Q: Which surface of the target does this antibody Fv cover? The target is a signal transducing protein from Bacillota, or possibly one domain of it.

Target sequence: MLKNLIKNLLQAKWEIVFSTQNIEKYAKVKGKLLNNKIKIKTEMCSSGGGQGGGYGFATTYHILVRSEDIHKANEAIHSIC

Starting design: VH: QVQLQESGPGLVKPSETLSLTCTVSGFSVDGNPWHWVRQAPGKGLEWLGVIYFPDNTVYNTPFTSRLTISVDTSKNQFSLKLSSVTAADTAVYYCARSDFYSLDHWGQGTLVTVSS VL: EIVLTQSPDFQSVTPKEKVTITCRASQSLSKYLHWYQQKPDQSPKLLIKHASTLESGIPSRFSGSGSGTDFTLTINSLEAEDAATYYCQQGVFSPLTFGQGTKLEIK

Predicted starting complex, target first:
Amino acid sequence: MLKNLIKNLLQAKWEIVFSTQNIEKYAKVKGKLLNNKIKIKTEMCSSGGGQGGGYGFATTYHILVRSEDIHKANEAIHSIC
Amino acid sequence: QVQLQESGPGLVKPSETLSLTCTVSGFSVDGNPWHWVRQAPGKGLEWLGVIYFPDNTVYNTPFTSRLTISVDTSKNQFSLKLSSVTAADTAVYYCARSDFYSLDHWGQGTLVTVSS
Amino acid sequence: EIVLTQSPDFQSVTPKEKVTITCRASQSLSKYLHWYQQKPDQSPKLLIKHASTLESGIPSRFSGSGSGTDFTLTINSLEAEDAATYYCQQGVFSPLTFGQGTKLEIK
């Protein structure tokens, strides 16, 4: 139990640094982060409700980084190419 | 000019580990992302995974428990280890480089046969 | 998972004719769709990146078009050396995926 608790406290957390519904922005920001050698995770979330709401027609793309990389990630995202 | 060349044993026994190395010349292995792709005889292309230097890896879902991709900058190489192989892992294995989501350079491929 | 579905699976074609191969994605890729040529016993070769940008050294008879979910590879005047299997590919969304392939043969 104690070793598992310590392991969980030492694990890096993943935080969202960018979210968009625009594939071009997603592809460019993802590319910038990877070019700066930052580990990322990606998640996709669909919204639109049931059949009457057009299931899956609005997709939000999230890019996550490790907590220790947030500052470096924000610098890479906001740099002028 | 960027060149990639796969090397490793062509025959591997079931349950053992398939181990391949890709030697990169004309470009530093700590640059662009590096991929492994395979193709079973008469079949299509199957992506295995990618490494972003030094150790940022993404593996295709069926391989997450068996696949390790790593980089050796001193030899300008990256490598693949696939554990617990079966006959279904018989394929031509390719290493490749990507640039902004396309695979612009490929090795010649090496056939690995998994046989009793 | 993005599924790429190519059409046709197989086509037998007379030299000098125009060939069209399609790739349909299960969700929008914008322009991030790429085409490869693979001749027998060879590695794949990048032909077209980002839907329509011809890779250096590729003959101008090859062209690509499309955006979103529907993409087309065109060979305007087929030559004998174009007998190969053609694949589409996306990598903008993980995992990277390929289409099932389109085999072209020369009559």

A: It covers a helical face running from Ile23 to Leu34, the loop from Lys37 to Ile40, and the strand residues Met44 and Tyr61. VL sits mainly over the early part of the helix, while VH covers its later part and the loop. All structures and outcomes here come from computation, not from experiment.

Numbering runs sequentially along each chain. Binder residues carry VH or VL, and the others belong to the target. Each variant is built on the best design so far, the incumbent, and compared with it.

Q: Assume VL S94E is introduced in CDR-L3. Is binding predicted to drop?

A: No, it's predicted to rise. VL Ser94 only grazes target Lys30, whereas glutamate forms a salt bridge with it. The longer, negatively charged side chain probably suits the lysine's positive tip. Elsewhere, VH Phe53 gains contact with Ile38 and VL Val92 loses contact with Ala27. This variant becomes the incumbent.

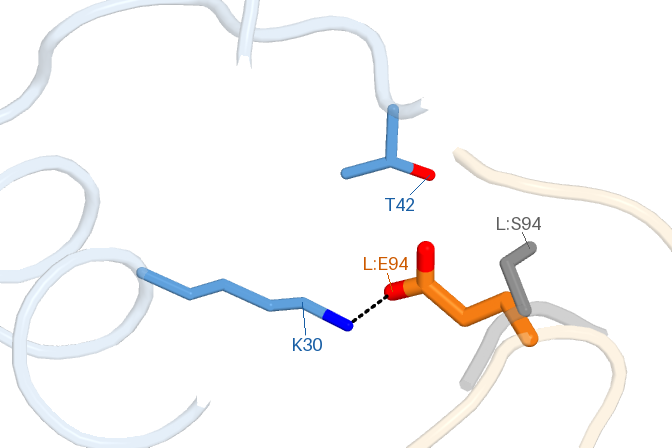
VL S94E is shown with the old side chain in gray, the new one in orange, and target Lys30 and Thr42 in blue. Only one of the repeated predictions is pictured each time, with dashes for its possible hydrogen bonds; the discussion ignores those that don't recur across predictions.

Q: Does VH D55Q, in CDR-H2, improve recognition of the target?

A: No, predicted recognition worsens. VH Asp55 has a backbone hydrogen bond to target Lys39, while glutamine makes no lasting contact. VH Phe53 also comes away from Lys37 and Ile38, so the edit may disturb how CDR-H2 lies against the target's loop. The aspartate stays.

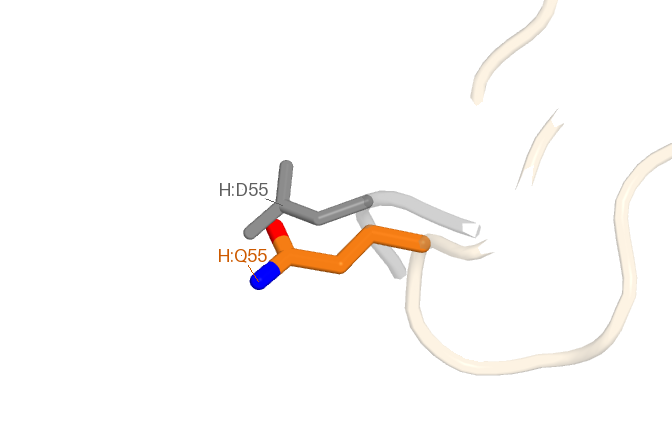
VH D55Q is shown with no target residue near enough to draw.

Q: Will VH Y101F, in CDR-H3, let the binder engage the target more strongly?

A: No, about as strongly in the predictions. VH Tyr101 rests against target Ala27, and phenylalanine lies against both Ala27 and Lys30. The ring they share seems to matter more than the hydroxyl. The incumbent keeps its tyrosine.

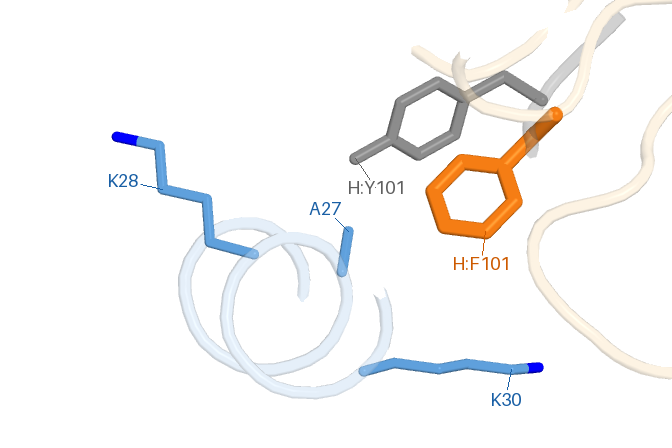
VH Y101F appears beside target Ala27, Lys28 and Lys30.

Q: In which direction is VL E94Q predicted to shift affinity?

A: Downward; affinity is expected to drop. Glutamine is nearly the size of glutamate but neutral, and the salt bridge to target Lys30 gives way to a glancing contact. That points to charge as the useful feature, although other contacts shift too, with VH Phe53 leaving Ile38 and VL Tyr32 leaving Ile23. VL Glu94 remains.

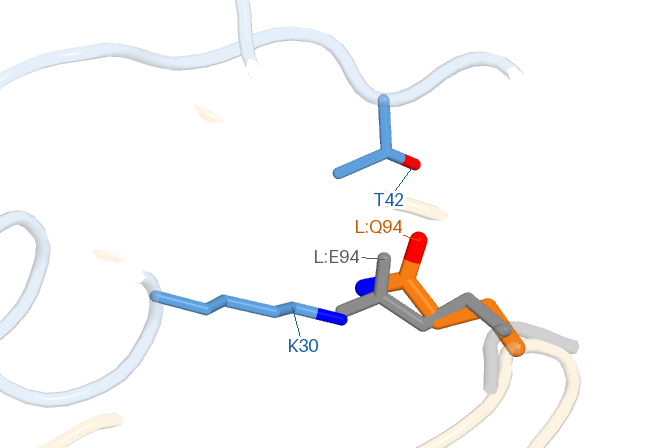
VL E94Q is drawn with target Lys30 and Thr42.

Q: What does VH N56M, in CDR-H2, do to binding?

A: It greatly strengthens predicted binding. VH Asn56 lies against target Lys39 alone, while methionine reaches Leu34 and Ile40 as well. A flexible, nonpolar side chain plausibly fits these hydrophobic residues and the lysine's carbon stem better than a short amide does, and it spans the helix and the loop. VL Val92 loses a contact with Tyr26, but the edit is carried forward in the new incumbent.

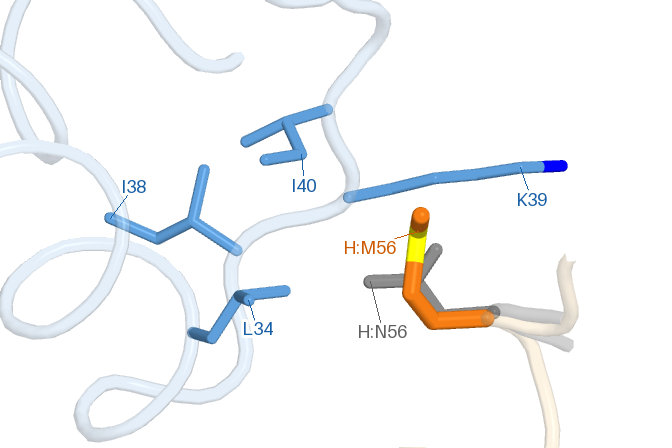
VH N56M is shown among target Leu34, Ile38, Lys39 and Ile40.

Q: Assume VH D55Q/VL L29F are introduced together. Is binding predicted to drop?

A: No, it's predicted to stay level. In CDR-L1, VL Phe29 settles against target Ile23, which leucine only brushed. VH Asp55 now merely skims Lys39, as does glutamine, so there may be less to lose there than before. The edits could also offset each other, and their effects can't be separated. Neither is kept.

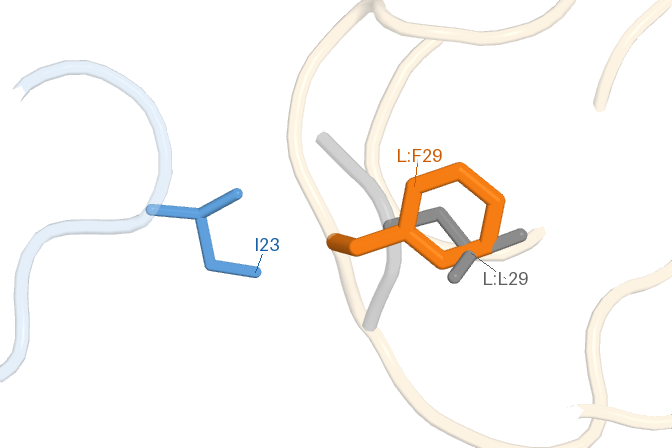
VL L29F appears next to target Ile23.

Q: Does VH Y52P, in CDR-H2, confer better recognition?

A: No, modelled recognition becomes far worse. VH Tyr52 leans on target Leu34, and proline has no stable contact with the target. Proline is short and restricts the backbone, so both lost reach and an altered loop shape could contribute. New contacts from VH Tyr101 and VL Val92 don't make up the difference, and the incumbent stands.

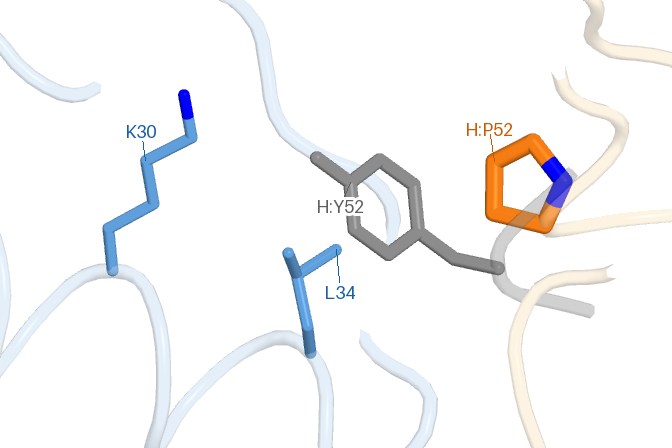
VH Y52P is drawn with target Lys30 and Leu34.

Q: Will VH Y52E let the binder engage more strongly?

A: No, it's expected to engage about as strongly. Glutamate preserves the contact with target Leu34, perhaps through its methylene groups, so an aromatic ring appears unnecessary here. Meanwhile, VH Phe100 trades Asn35 for Ala27 and Lys28, and VH Tyr101 picks up Lys30, which may compensate in part. The edit isn't adopted.

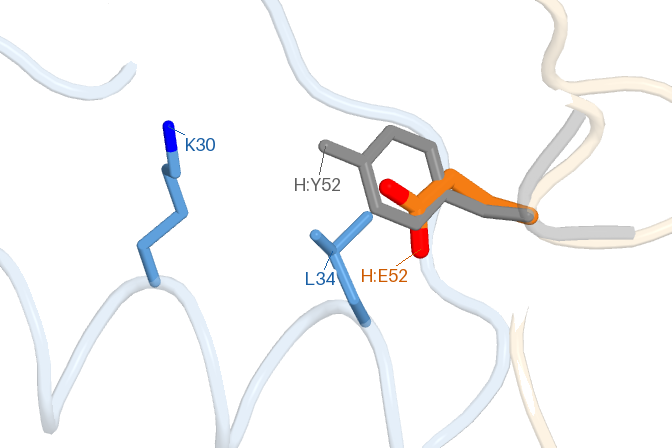
VH Y52E is shown near target Lys30 and Leu34.

Q: Predict which way VL E94N moves affinity.

A: Downward; computed affinity falls. Asparagine is neutral and shorter than glutamate, and it hardly reaches target Lys30. The salt bridge disappears with no other contact changing, which supports the idea that polarity alone can't replace the negative charge. VL Glu94 is retained.

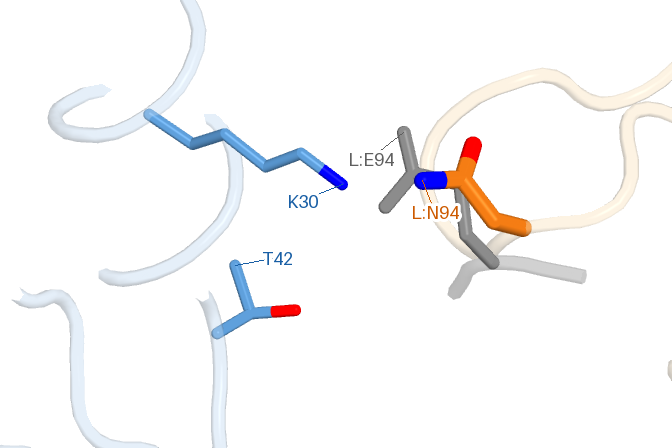
VL E94N appears with target Lys30 and Thr42.

Q: What does VL K31S, in CDR-L1, do to binding?

A: Nothing notable; predicted binding holds steady. VL Lys31 has no persistent target contact, and serine only brushes Glu24. VL Val92 gains contact with Tyr26, without evident benefit. VL position 31 seems peripheral to the interface, and the lysine stays.

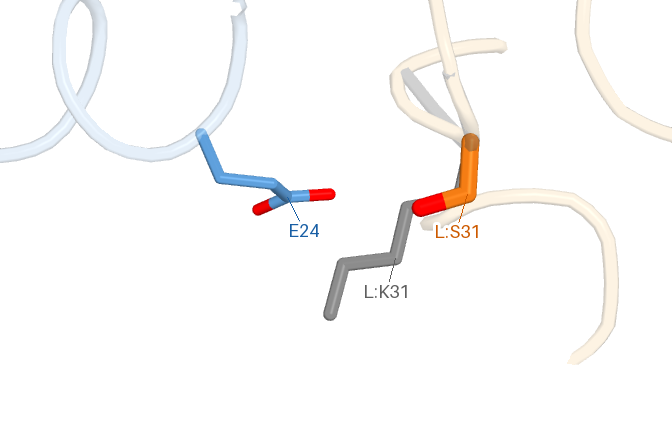
VL K31S is drawn beside target Glu24.

Q: Suppose VL V92L is introduced in CDR-L3. Is binding predicted to fall?

A: No, it's predicted to remain level. Leucine keeps valine's backbone hydrogen bond to target Lys30 and adds packing against Tyr26 and Ala27. Hydrogen bonds also appear from VH Asp55 to Lys39 and from VL Tyr32 to Glu24, while VL Phe93 loses Ile23. The contacts don't readily explain why these gains bring no advantage. The incumbent keeps valine.

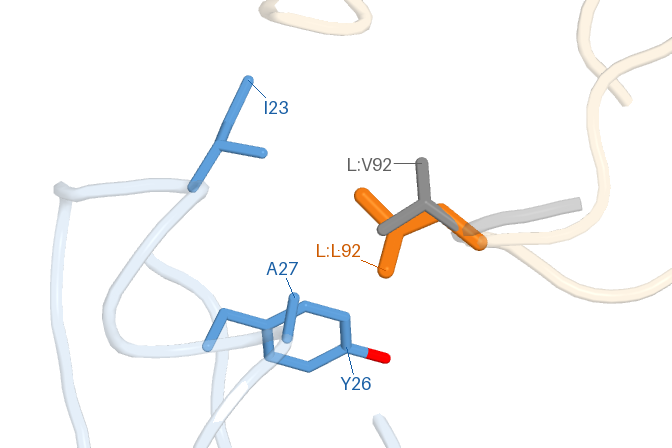
VL V92L is shown with target Ile23, Tyr26 and Ala27.

Q: Does VL E94R improve recognition of the target?

A: No, predicted recognition worsens sharply. The variant can't be placed reliably on the target, so its contacts are unknown. Arginine puts a bulky positive group where glutamate paired with Lys30, making charge repulsion a reasonable inference. The edit is discarded.

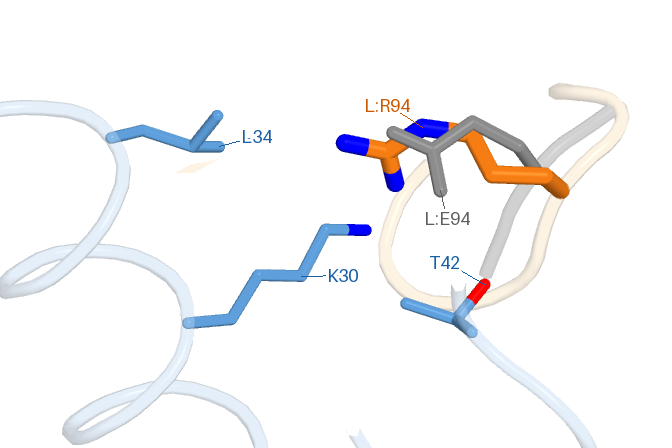
VL E94R is laid onto the earlier design's pose, with target Lys30, Leu34 and Thr42.

Q: Will VH F100D/VL L96S, in CDR-H3 and CDR-L3, let the binder engage more strongly?

A: Yes, more strongly, according to the prediction. VH Phe100 lies against target Leu34 and Asn35, but aspartate holds no steady contact, and neither does leucine or serine at VL position 96. Elsewhere, VH Tyr101 gains packing against Lys30, and VL Val92 against Ala27. The loops may settle better, but the contacts offer no clear explanation, and neither edit can take the credit alone. Both pass into the new incumbent.

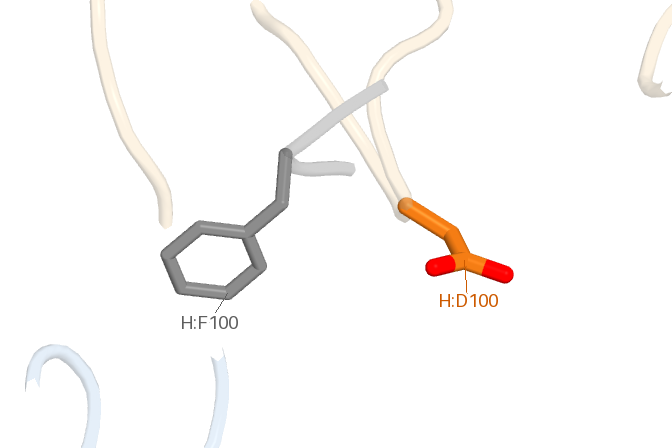
VH F100D is shown with the old binder laid onto the new pose and no target residue close enough to draw.

Q: In which direction should VH Y52A shift affinity?

A: Steeply downward; predicted affinity is far lower. No dependable bound arrangement emerges, so the new contacts can't be described. Alanine is probably too short to reach target Leu34 as tyrosine does. A need for reach would also fit glutamate being tolerated and proline faring badly. VH Tyr52 stays.

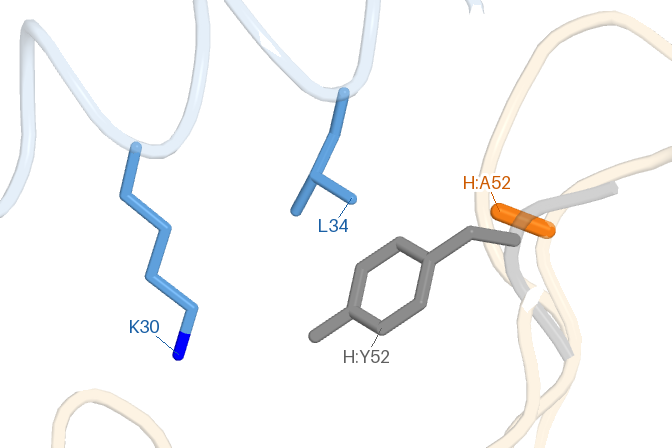
VH Y52A is laid onto the earlier design's pose, beside target Lys30 and Leu34.

Q: What does VH D30E, in CDR-H1, do to binding?

A: Nothing of note; modelled binding is about the same. Aspartate and glutamate both make a backbone hydrogen bond to target Lys37. The charge is conserved, and a main-chain interaction presumably depends little on one extra methylene. The incumbent is unchanged.

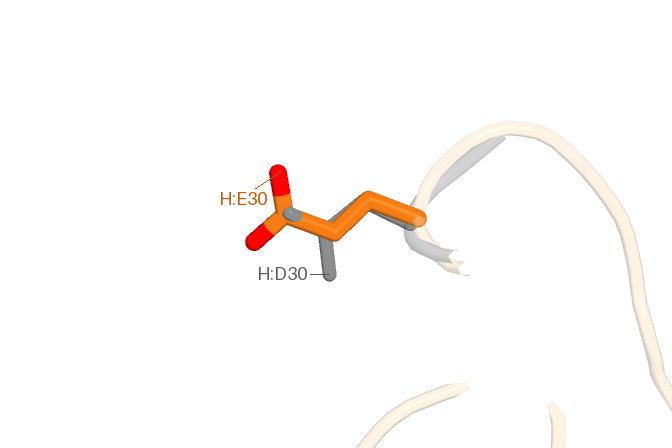
VH D30E appears with no target residue in drawing range.

Q: Assume VL V92Y is introduced. Is binding predicted to drop?

A: Yes, it's predicted to drop a long way. VL Val92 sits against target Ala27 and makes a backbone hydrogen bond to Lys30, whereas the tyrosine variant has no trustworthy placement. Since leucine was tolerated in an earlier incumbent, the site may accept modest aliphatic groups but lack room for a long, rigid ring with a polar tip. Valine is retained.

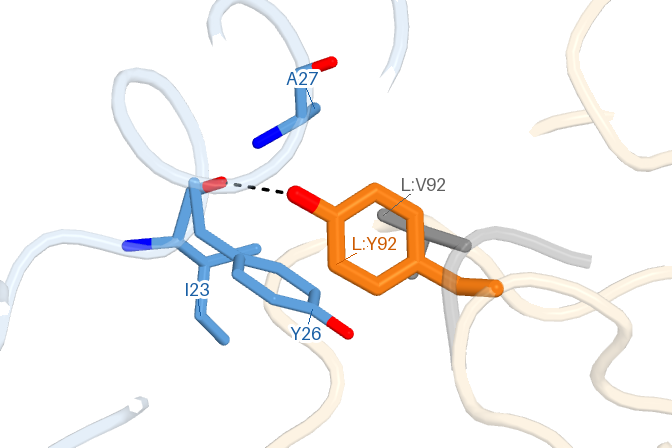
VL V92Y is laid onto the earlier design's pose, with target Ile23, Tyr26 and Ala27.

Q: Does VL Y32F, in CDR-L1, confer improved recognition?

A: No; predicted recognition is essentially unaffected. Either ring covers target Ile23, Glu24 and Ala27, and VH Asp55 gains a backbone hydrogen bond to Lys39. VL Tyr32 hydrogen-bonds to Glu24 in the starting design but not in the incumbent, which may be why its hydroxyl is dispensable. The edit isn't carried forward.

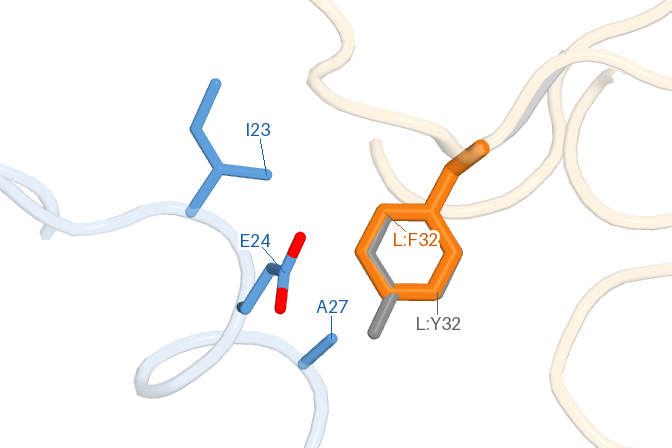
VL Y32F is drawn with target Ile23, Glu24 and Ala27.

Q: Which design ranks best overall?

A: The one carrying VH N56M/F100D and VL S94E/L96S. Its predicted binding is far better than the starting design's, and its interface is modelled with confidence.

Final design: VH: QVQLQESGPGLVKPSETLSLTCTVSGFSVDGNPWHWVRQAPGKGLEWLGVIYFPDMTVYNTPFTSRLTISVDTSKNQFSLKLSSVTAADTAVYYCARSDDYSLDHWGQGTLVTVSS VL: EIVLTQSPDFQSVTPKEKVTITCRASQSLSKYLHWYQQKPDQSPKLLIKHASTLESGIPSRFSGSGSGTDFTLTINSLEAEDAATYYCQQGVFEPSTFGQGTKLEIK

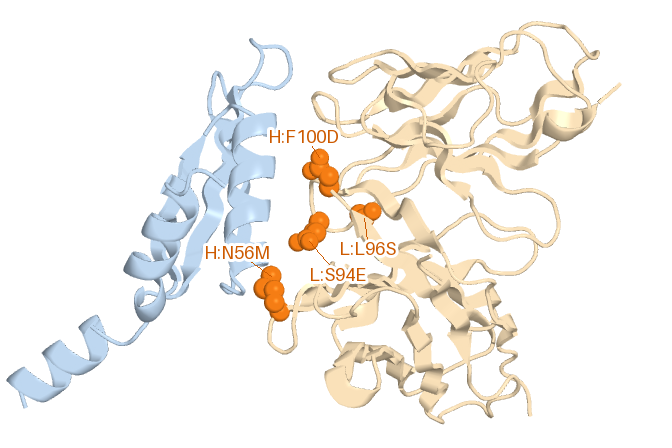
The whole final complex is shown with the target in pale blue, the binder in pale orange, and side chains that differ from the start as orange spheres.

Q: What does this target want from a binder?

A: The predictions favor a negative charge at VL 94, where glutamate pairs with target Lys30, and a flexible hydrophobic side chain at VH 56, where methionine spans Leu34, Lys39 and Ile40. At VH 52 they favor enough length to reach Leu34, which tyrosine and glutamate both supply. VL 92 suits valine or leucine beside Ala27, and either tyrosine or phenylalanine serves against the helix at VH 101 and VL 32. VH Asp100 and VL Ser96 are favored as a pair, for uncertain reasons.

The modelled interface also includes VH Phe53 on Leu34, Lys37 and Ile38, VL Phe93 on Ile23, Tyr26, Met44 and Tyr61, and VL Ser30 on Ile23 and Glu24, though no variant tests those binder positions.

The predictions disfavor serine or a neutral amide at VL 94, and glutamine at VH 55 when it costs contacts with the target's loop. They weigh most heavily against arginine at VL 94, alanine or proline at VH 52, and tyrosine at VL 92.